The starting design was a 94-residue helical minibinder that laid its helices 1 and 3 against strands and neighboring loops of the target, a toxin glutamine deamidase domain-containing protein from Fannyhessea vaginae.

Target sequence: MGAFRGAKTDVVGARTRKKAEENLVNKMKSYGEGSRAIVCVQWNGNASGHVFNAEYKNSKMFYRDAQTGKNVNIQHYLSMARPQSVGLVRTDNLRLSDRIRNFVTQTRR

Starting binder: SLGPTNYALLAGALIKYVFPDGELDDDMERLMRAVDEVVRRGSRRARRRAARIVERMLEAIMRAIRAARGDRRRLIREVRRLLREALREVRRLL

Predicted structure:
Amino acid sequence: MGAFRGAKTDVVGARTRKKAEENLVNKMKSYGEGSRAIVCVQWNGNASGHVFNAEYKNSKMFYRDAQTGKNVNIQHYLSMARPQSVGLVRTDNLRLSDRIRNFVTQTRR
Amino acid sequence: SLGPTNYALLAGALIKYVFPDGELDDDMERLMRAVDEVVRRGSRRARRRAARIVERMLEAIMRAIRAARGDRRRLIREVRRLLREALREVRRLL
């Protein structure tokens, strides 16, 4: 019961930004309609990076930066990142209480 | 496999969403500083070991969140314990 398969990270990076984006989209599709995740990238040229949110809904991807509340241009973010450094944690399957769930997903629709 | 910085960023983002009032910010910052030090000064082997440490911690945090039954204080204590354990392990690589 404590070892749940959905409690792992997924590595979706690739050699190119185009392939990394394709891998990310395909991974979110494999989670299913309405899936949500936290995505990380590492910036090219330094050790720092960034996290943002992804949602797959109505056969479309939506990306938002939780710190700014703004939509993310995924091609722009990936153009500044090491495309091999893209990873994600699925969040819609964590079965959080309503209070905890609201904190994790409150910028999503 | 991702680098240790990526796993730490994922953990920090998850923690901030679950605990936005900052109860775990200091512990997360200490871990981030230790990870940054391994990335800056550590060998390739040390960086790989740090990545495994932080990845396992992140997955344990996710399991703790899923297992929580509304007991917020217990969850905070468990996540703090996991952060401090990972910090000790990462520091041993320096």

Every structure and effect described here was predicted by computer, and binding was never measured.

On binder helix 1, N6, L10 and A13 covered a largely nonpolar surface that included target I38, C40, V51 and V89. On helix 3, L58, E59 and M62 followed the target loop from A7 to T9. Each mutant was compared with the parent, meaning the best design up to that point, and substitutions always refer to the binder.

In L10M+E37R, the original leucine lay against target I38, C40, L88 and V89, while the helix 2 glutamate had no lasting target contact. The pair was predicted to be beneficial and became the parent. Binder M10 exchanged target I38 for G87, and binder R37 found no partner. Flexible methionine may fit the strands better, but neither substitution was tested alone.

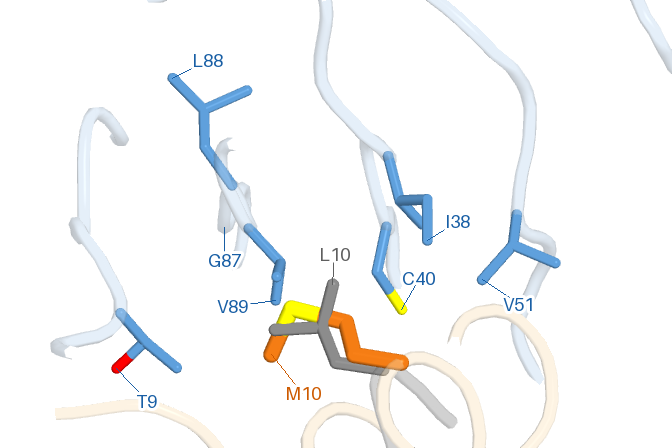
L10M, with the old side chain in gray, the new one in orange and target residues including C40, G87 and V89 in blue. Dashes in these pictures mark polar contacts in a single prediction; the discussion ignores those that don't recur across predictions.

Y17F removed the hydroxyl from a helix 1 tyrosine that grazed target R36, S97 and I100 in this parent. The calculation disfavored it. The phenylalanine rested on target T91, and the result suggested that a polar group was useful here.

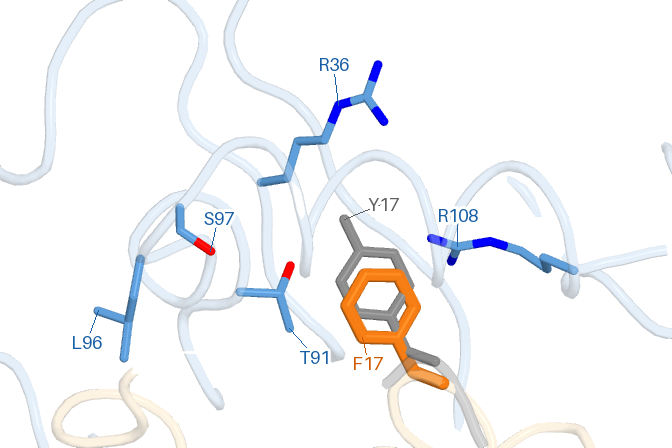
Y17F near target R36, T91 and S97.

N6D put a negative charge on helix 1, where asparagine touched target C40 and hydrogen-bonded to the backbone of target S85. It was predicted to weaken binding greatly, and the binder could not be placed reliably. Aspartate lacks the amide's hydrogen-bond donor, and its charge was probably costly to bury.

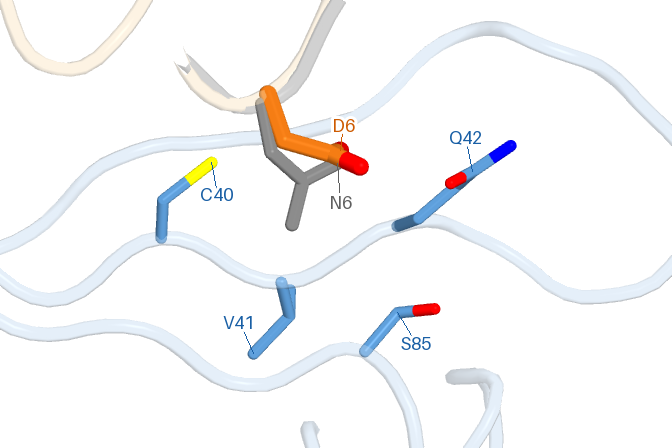
N6D overlaid on the parent's pose, beside target C40, Q42 and S85.

L2Y+R69E altered two binder loop residues, a leucine touching target V11, S85 and G87 and an arginine with no persistent contact. This mutant was strongly disfavored, and its binding mode was uncertain. Tyrosine may have been too bulky, although the charge reversal could also have been responsible.

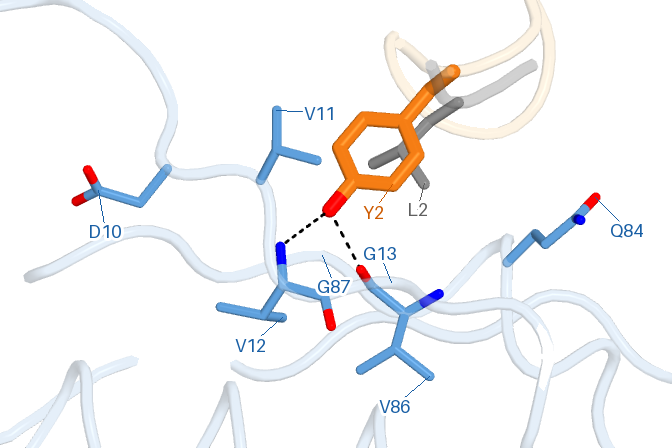
L2Y near target V11, Q84 and G87.

Y7F changed a helix 1 tyrosine that leaned on target T9. It was predicted to be deleterious. The ring still met T9, while binder L2 lost target G87. The hydroxyl may have suited this polar spot, but the contacts gave no clear explanation.

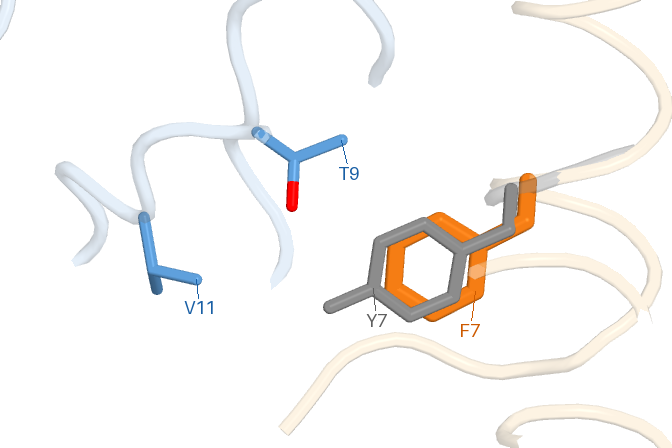
Y7F beside target T9 and V11.

N6E replaced the asparagine at target C40 and S85 with a longer, acidic side chain. Predicted binding fell sharply, and no dependable pose emerged. Extra reach did not rescue a carboxylate, which pointed to charge as the problem.

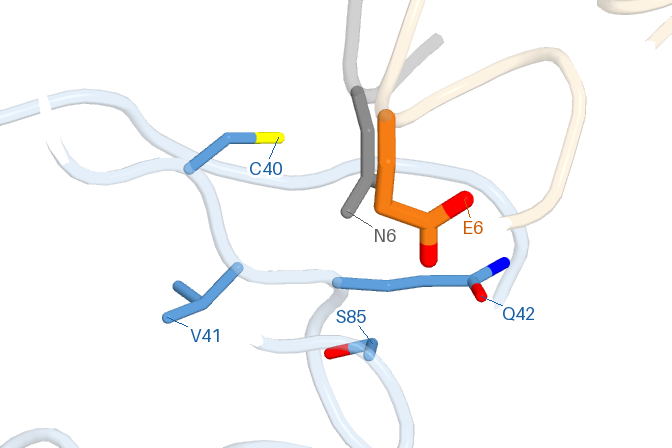
N6E with target C40, Q42 and S85.

M10F introduced an aromatic ring where methionine nestled among target C40, G87, L88 and V89. The calculation heavily disfavored it and gave no trustworthy placement. A site that accepted leucine and methionine probably lacked room for a rigid ring.

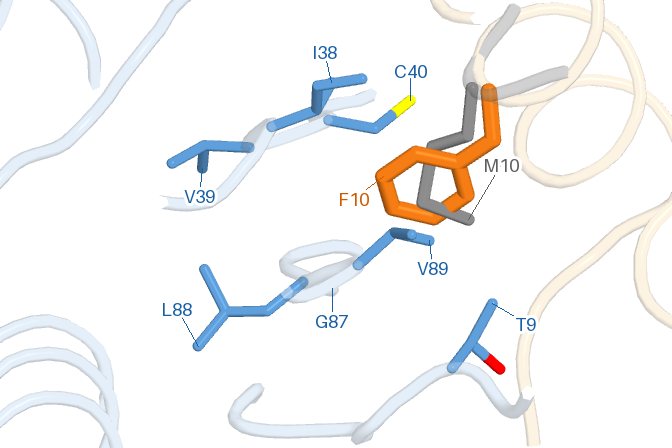
M10F among target I38, C40 and V89.

R63M removed a positive charge from a helix 3 position that only brushed target A7. It was predicted to strengthen binding and was carried forward. Methionine also only brushed A7, so the contacts did not explain the gain. Less positive charge may have helped near a target rich in arginine and lysine.

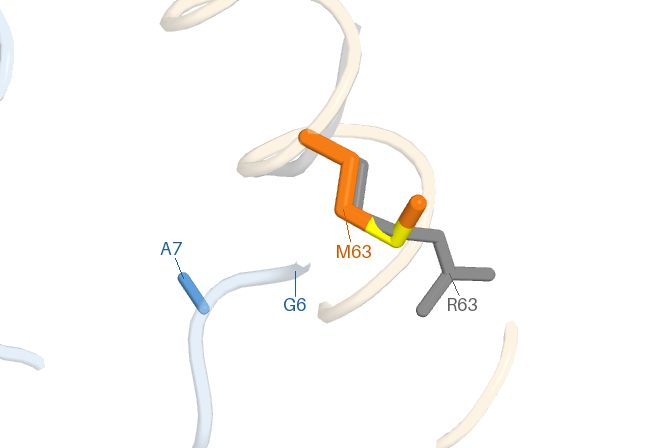
R63M beside target G6 and A7.

Y17E placed an acid on helix 1, where tyrosine now lightly touched target R36, T91 and R101. The calculation favored this mutant, making it the parent. Glutamate lay against target I38 and hydrogen-bonded to target N53, while binder T5 gained a hydrogen bond to the backbone of target A47. A defined polar interaction apparently served better than a loosely held ring.

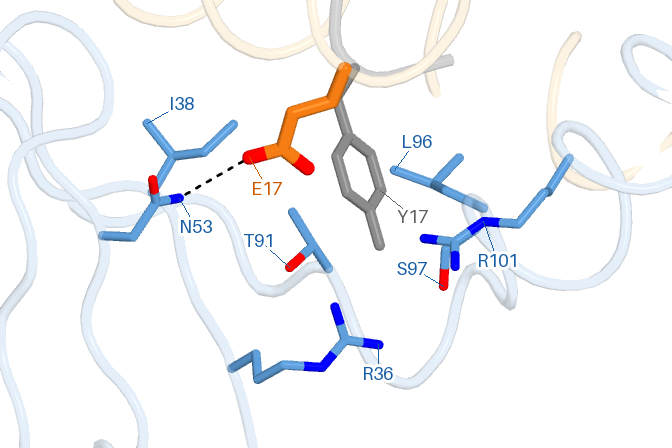
Y17E near target R36, I38 and N53.

E17F exchanged that glutamate, with its contacts to target I38 and N53, for a nonpolar ring. It was predicted to be highly deleterious. Phenylalanine turned to target I100 and F103, and the N53 hydrogen bond disappeared. As with Y17F, hydrophobic contact seemed a poor replacement for polarity.

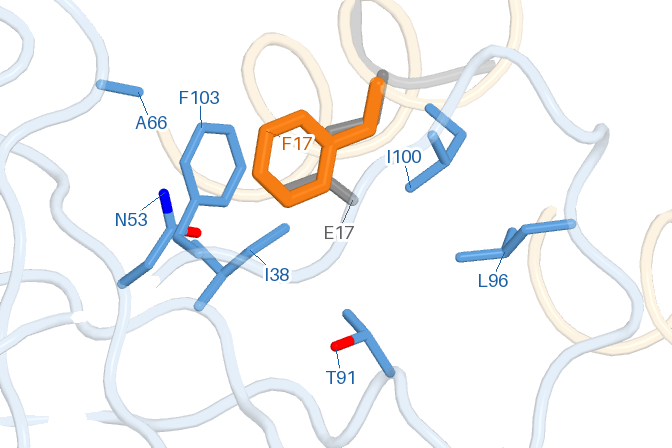
E17F with target N53, I100 and F103.

V39L enlarged a helix 2 valine that just reached target A47. The predicted effect was neutral, so the parent stayed. Leucine made no stable contact, consistent with a position at the fringe of the interface.

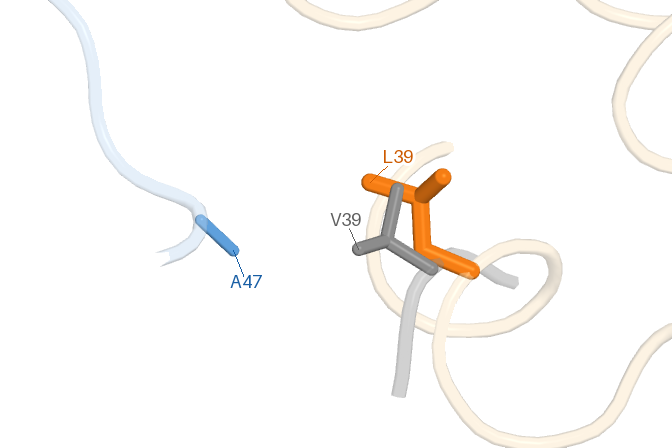
V39L near target A47.

N6D was tried again in the current parent, whose asparagine still engaged target C40 and the S85 backbone. It was again strongly disfavored, with no reliable pose. The substitutions acquired elsewhere evidently could not offset a charge here.

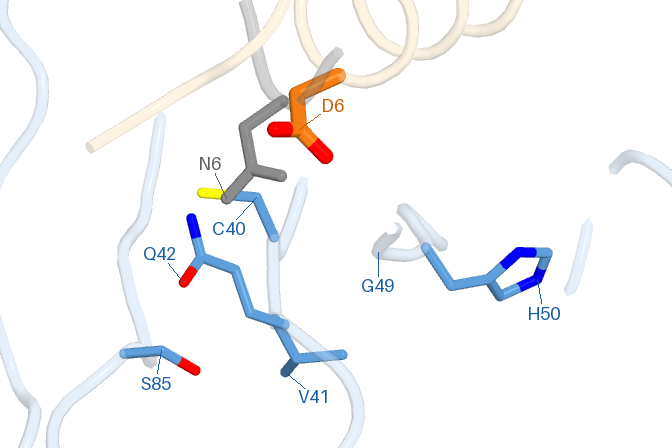
N6D with target C40, H50 and S85.

N6Q lengthened the same side chain at target C40 and S85 but kept its amide. It was predicted to be neutral and was not retained. Glutamine preserved the backbone hydrogen bond and also reached target V41 and Q42, though binder T5 and M10 lost contacts. Because glutamine and glutamate are similar in size, the earlier N6E result probably reflected chemistry more than crowding.

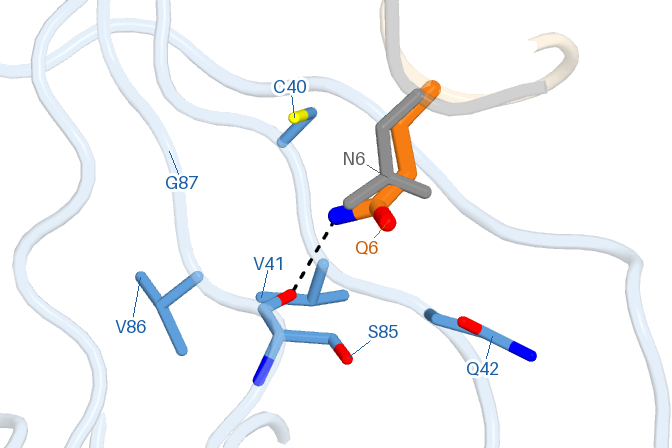
N6Q among target C40, V41, Q42 and S85.

V18E changed a helix 1 valine that rested on target L96. Binding was predicted to strengthen, and the substitution joined the parent. Glutamate formed a salt bridge with target R95, while binder E55 and E59 gained hydrogen bonds to target T9. Pairing an acid with this basic loop was the likely benefit, perhaps helped by better seating of helix 3.

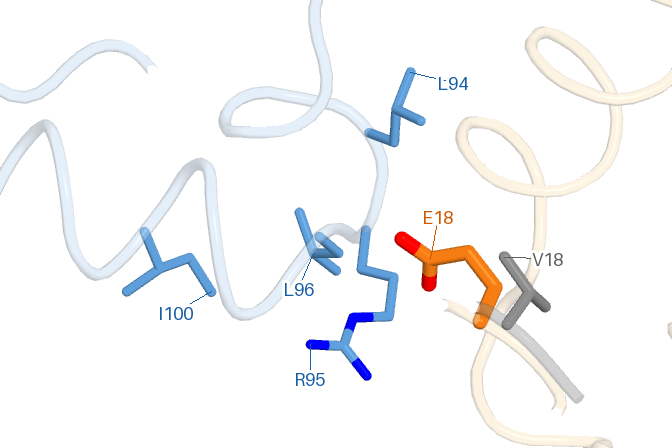
V18E beside target R95 and L96.

L58F enlarged a helix 3 leucine seated against target T9 and V89. The calculation disfavored it by a wide margin. The ring kept only V89, binder M10 lost target L88 and V89, and binder E17 lost target I38. Added bulk on one helix appeared to pry the other away from the strands.

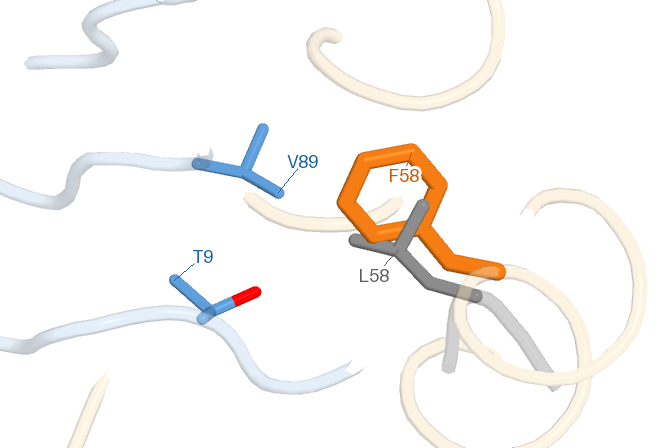
L58F with target T9 and V89.

R66Y replaced a helix 3 arginine that touched target G6, L94 and the like-charged R99 and hydrogen-bonded to the backbone of target N93. Predicted binding was essentially unchanged, and the parent was kept. Tyrosine lay against target F4 and R99 and retained a main-chain hydrogen bond to R99. New packing and reduced repulsion may have balanced the lost N93 bond.

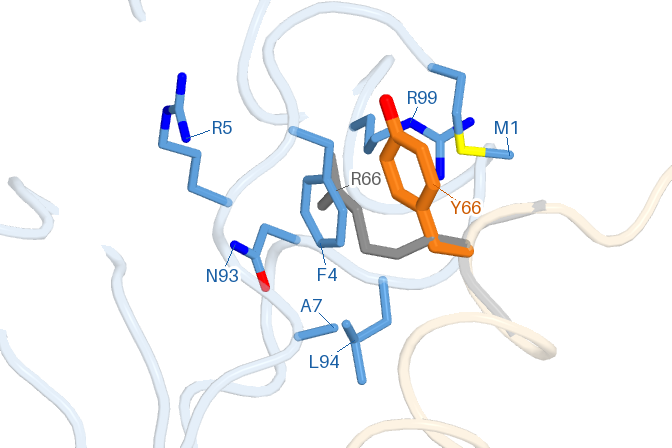
R66Y near target F4, N93 and R99.

N6T+V39F changed both the asparagine at target C40 and S85 and the valine bordering target A47. Together they were predicted to be neutral and were not adopted. Threonine kept C40 without the S85 hydrogen bond, and phenylalanine settled on A47. That bond may therefore be dispensable, although one substitution could have compensated for the other.

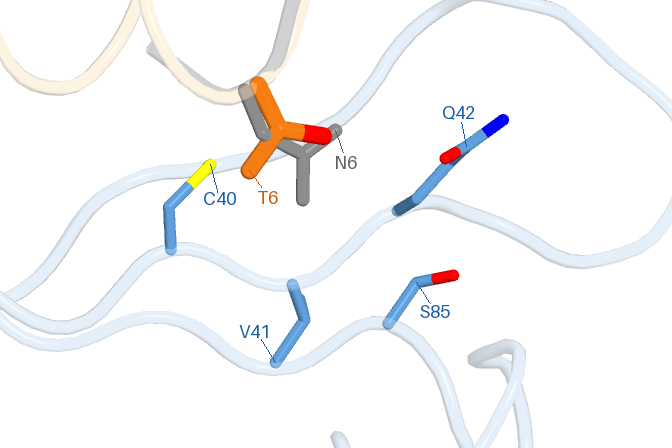
N6T beside target C40, Q42 and S85.

R66E reversed the charge of the arginine that contacted target G6, N93, L94 and R99. It was predicted to weaken binding. Glutamate kept only target L94. Although an acid might seem suited to the nearby target arginines, reach and packing, which both arginine and tyrosine supplied, apparently mattered more.

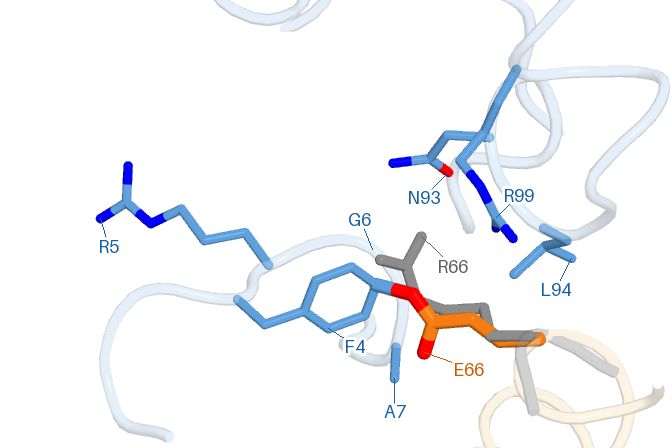
R66E with target N93, L94 and R99.

The best design overall was L10M+Y17E+V18E+E37R+R63M, which the calculation favored far above the start and modelled with a confident interface.

Final binder: SLGPTNYALMAGALIKEEFPDGELDDDMERLMRAVDRVVRRGSRRARRRAARIVERMLEAIMMAIRAARGDRRRLIREVRRLLREALREVRRLL

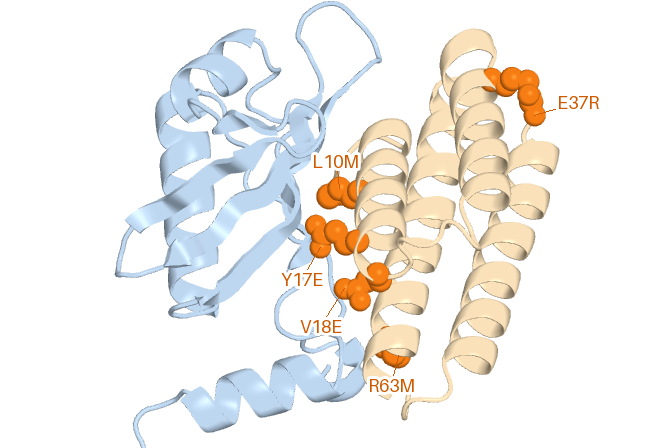
The final complex, with the target in pale blue, the binder in pale orange and the side chains that differ from the start as orange spheres.

Against this target, the predictions favored a closely fitted nonpolar center with polar partners around it. Binder M10, A13, L14, L58 and M62 covered the surface around target I38, C40 and V89, and positions 10 and 58 did best with nonaromatic hydrophobic side chains. Position 6 called for an uncharged polar residue, such as an amide able to reach the target S85 backbone. Glutamates were favored at 17 and 18, facing target N53 and R95, as were tyrosine over phenylalanine at 7, methionine over arginine at 63, and a large side chain, arginine or tyrosine, at 66. The predictions argued against acids at 6 and 66 and against phenylalanine at 10, 17 and 58.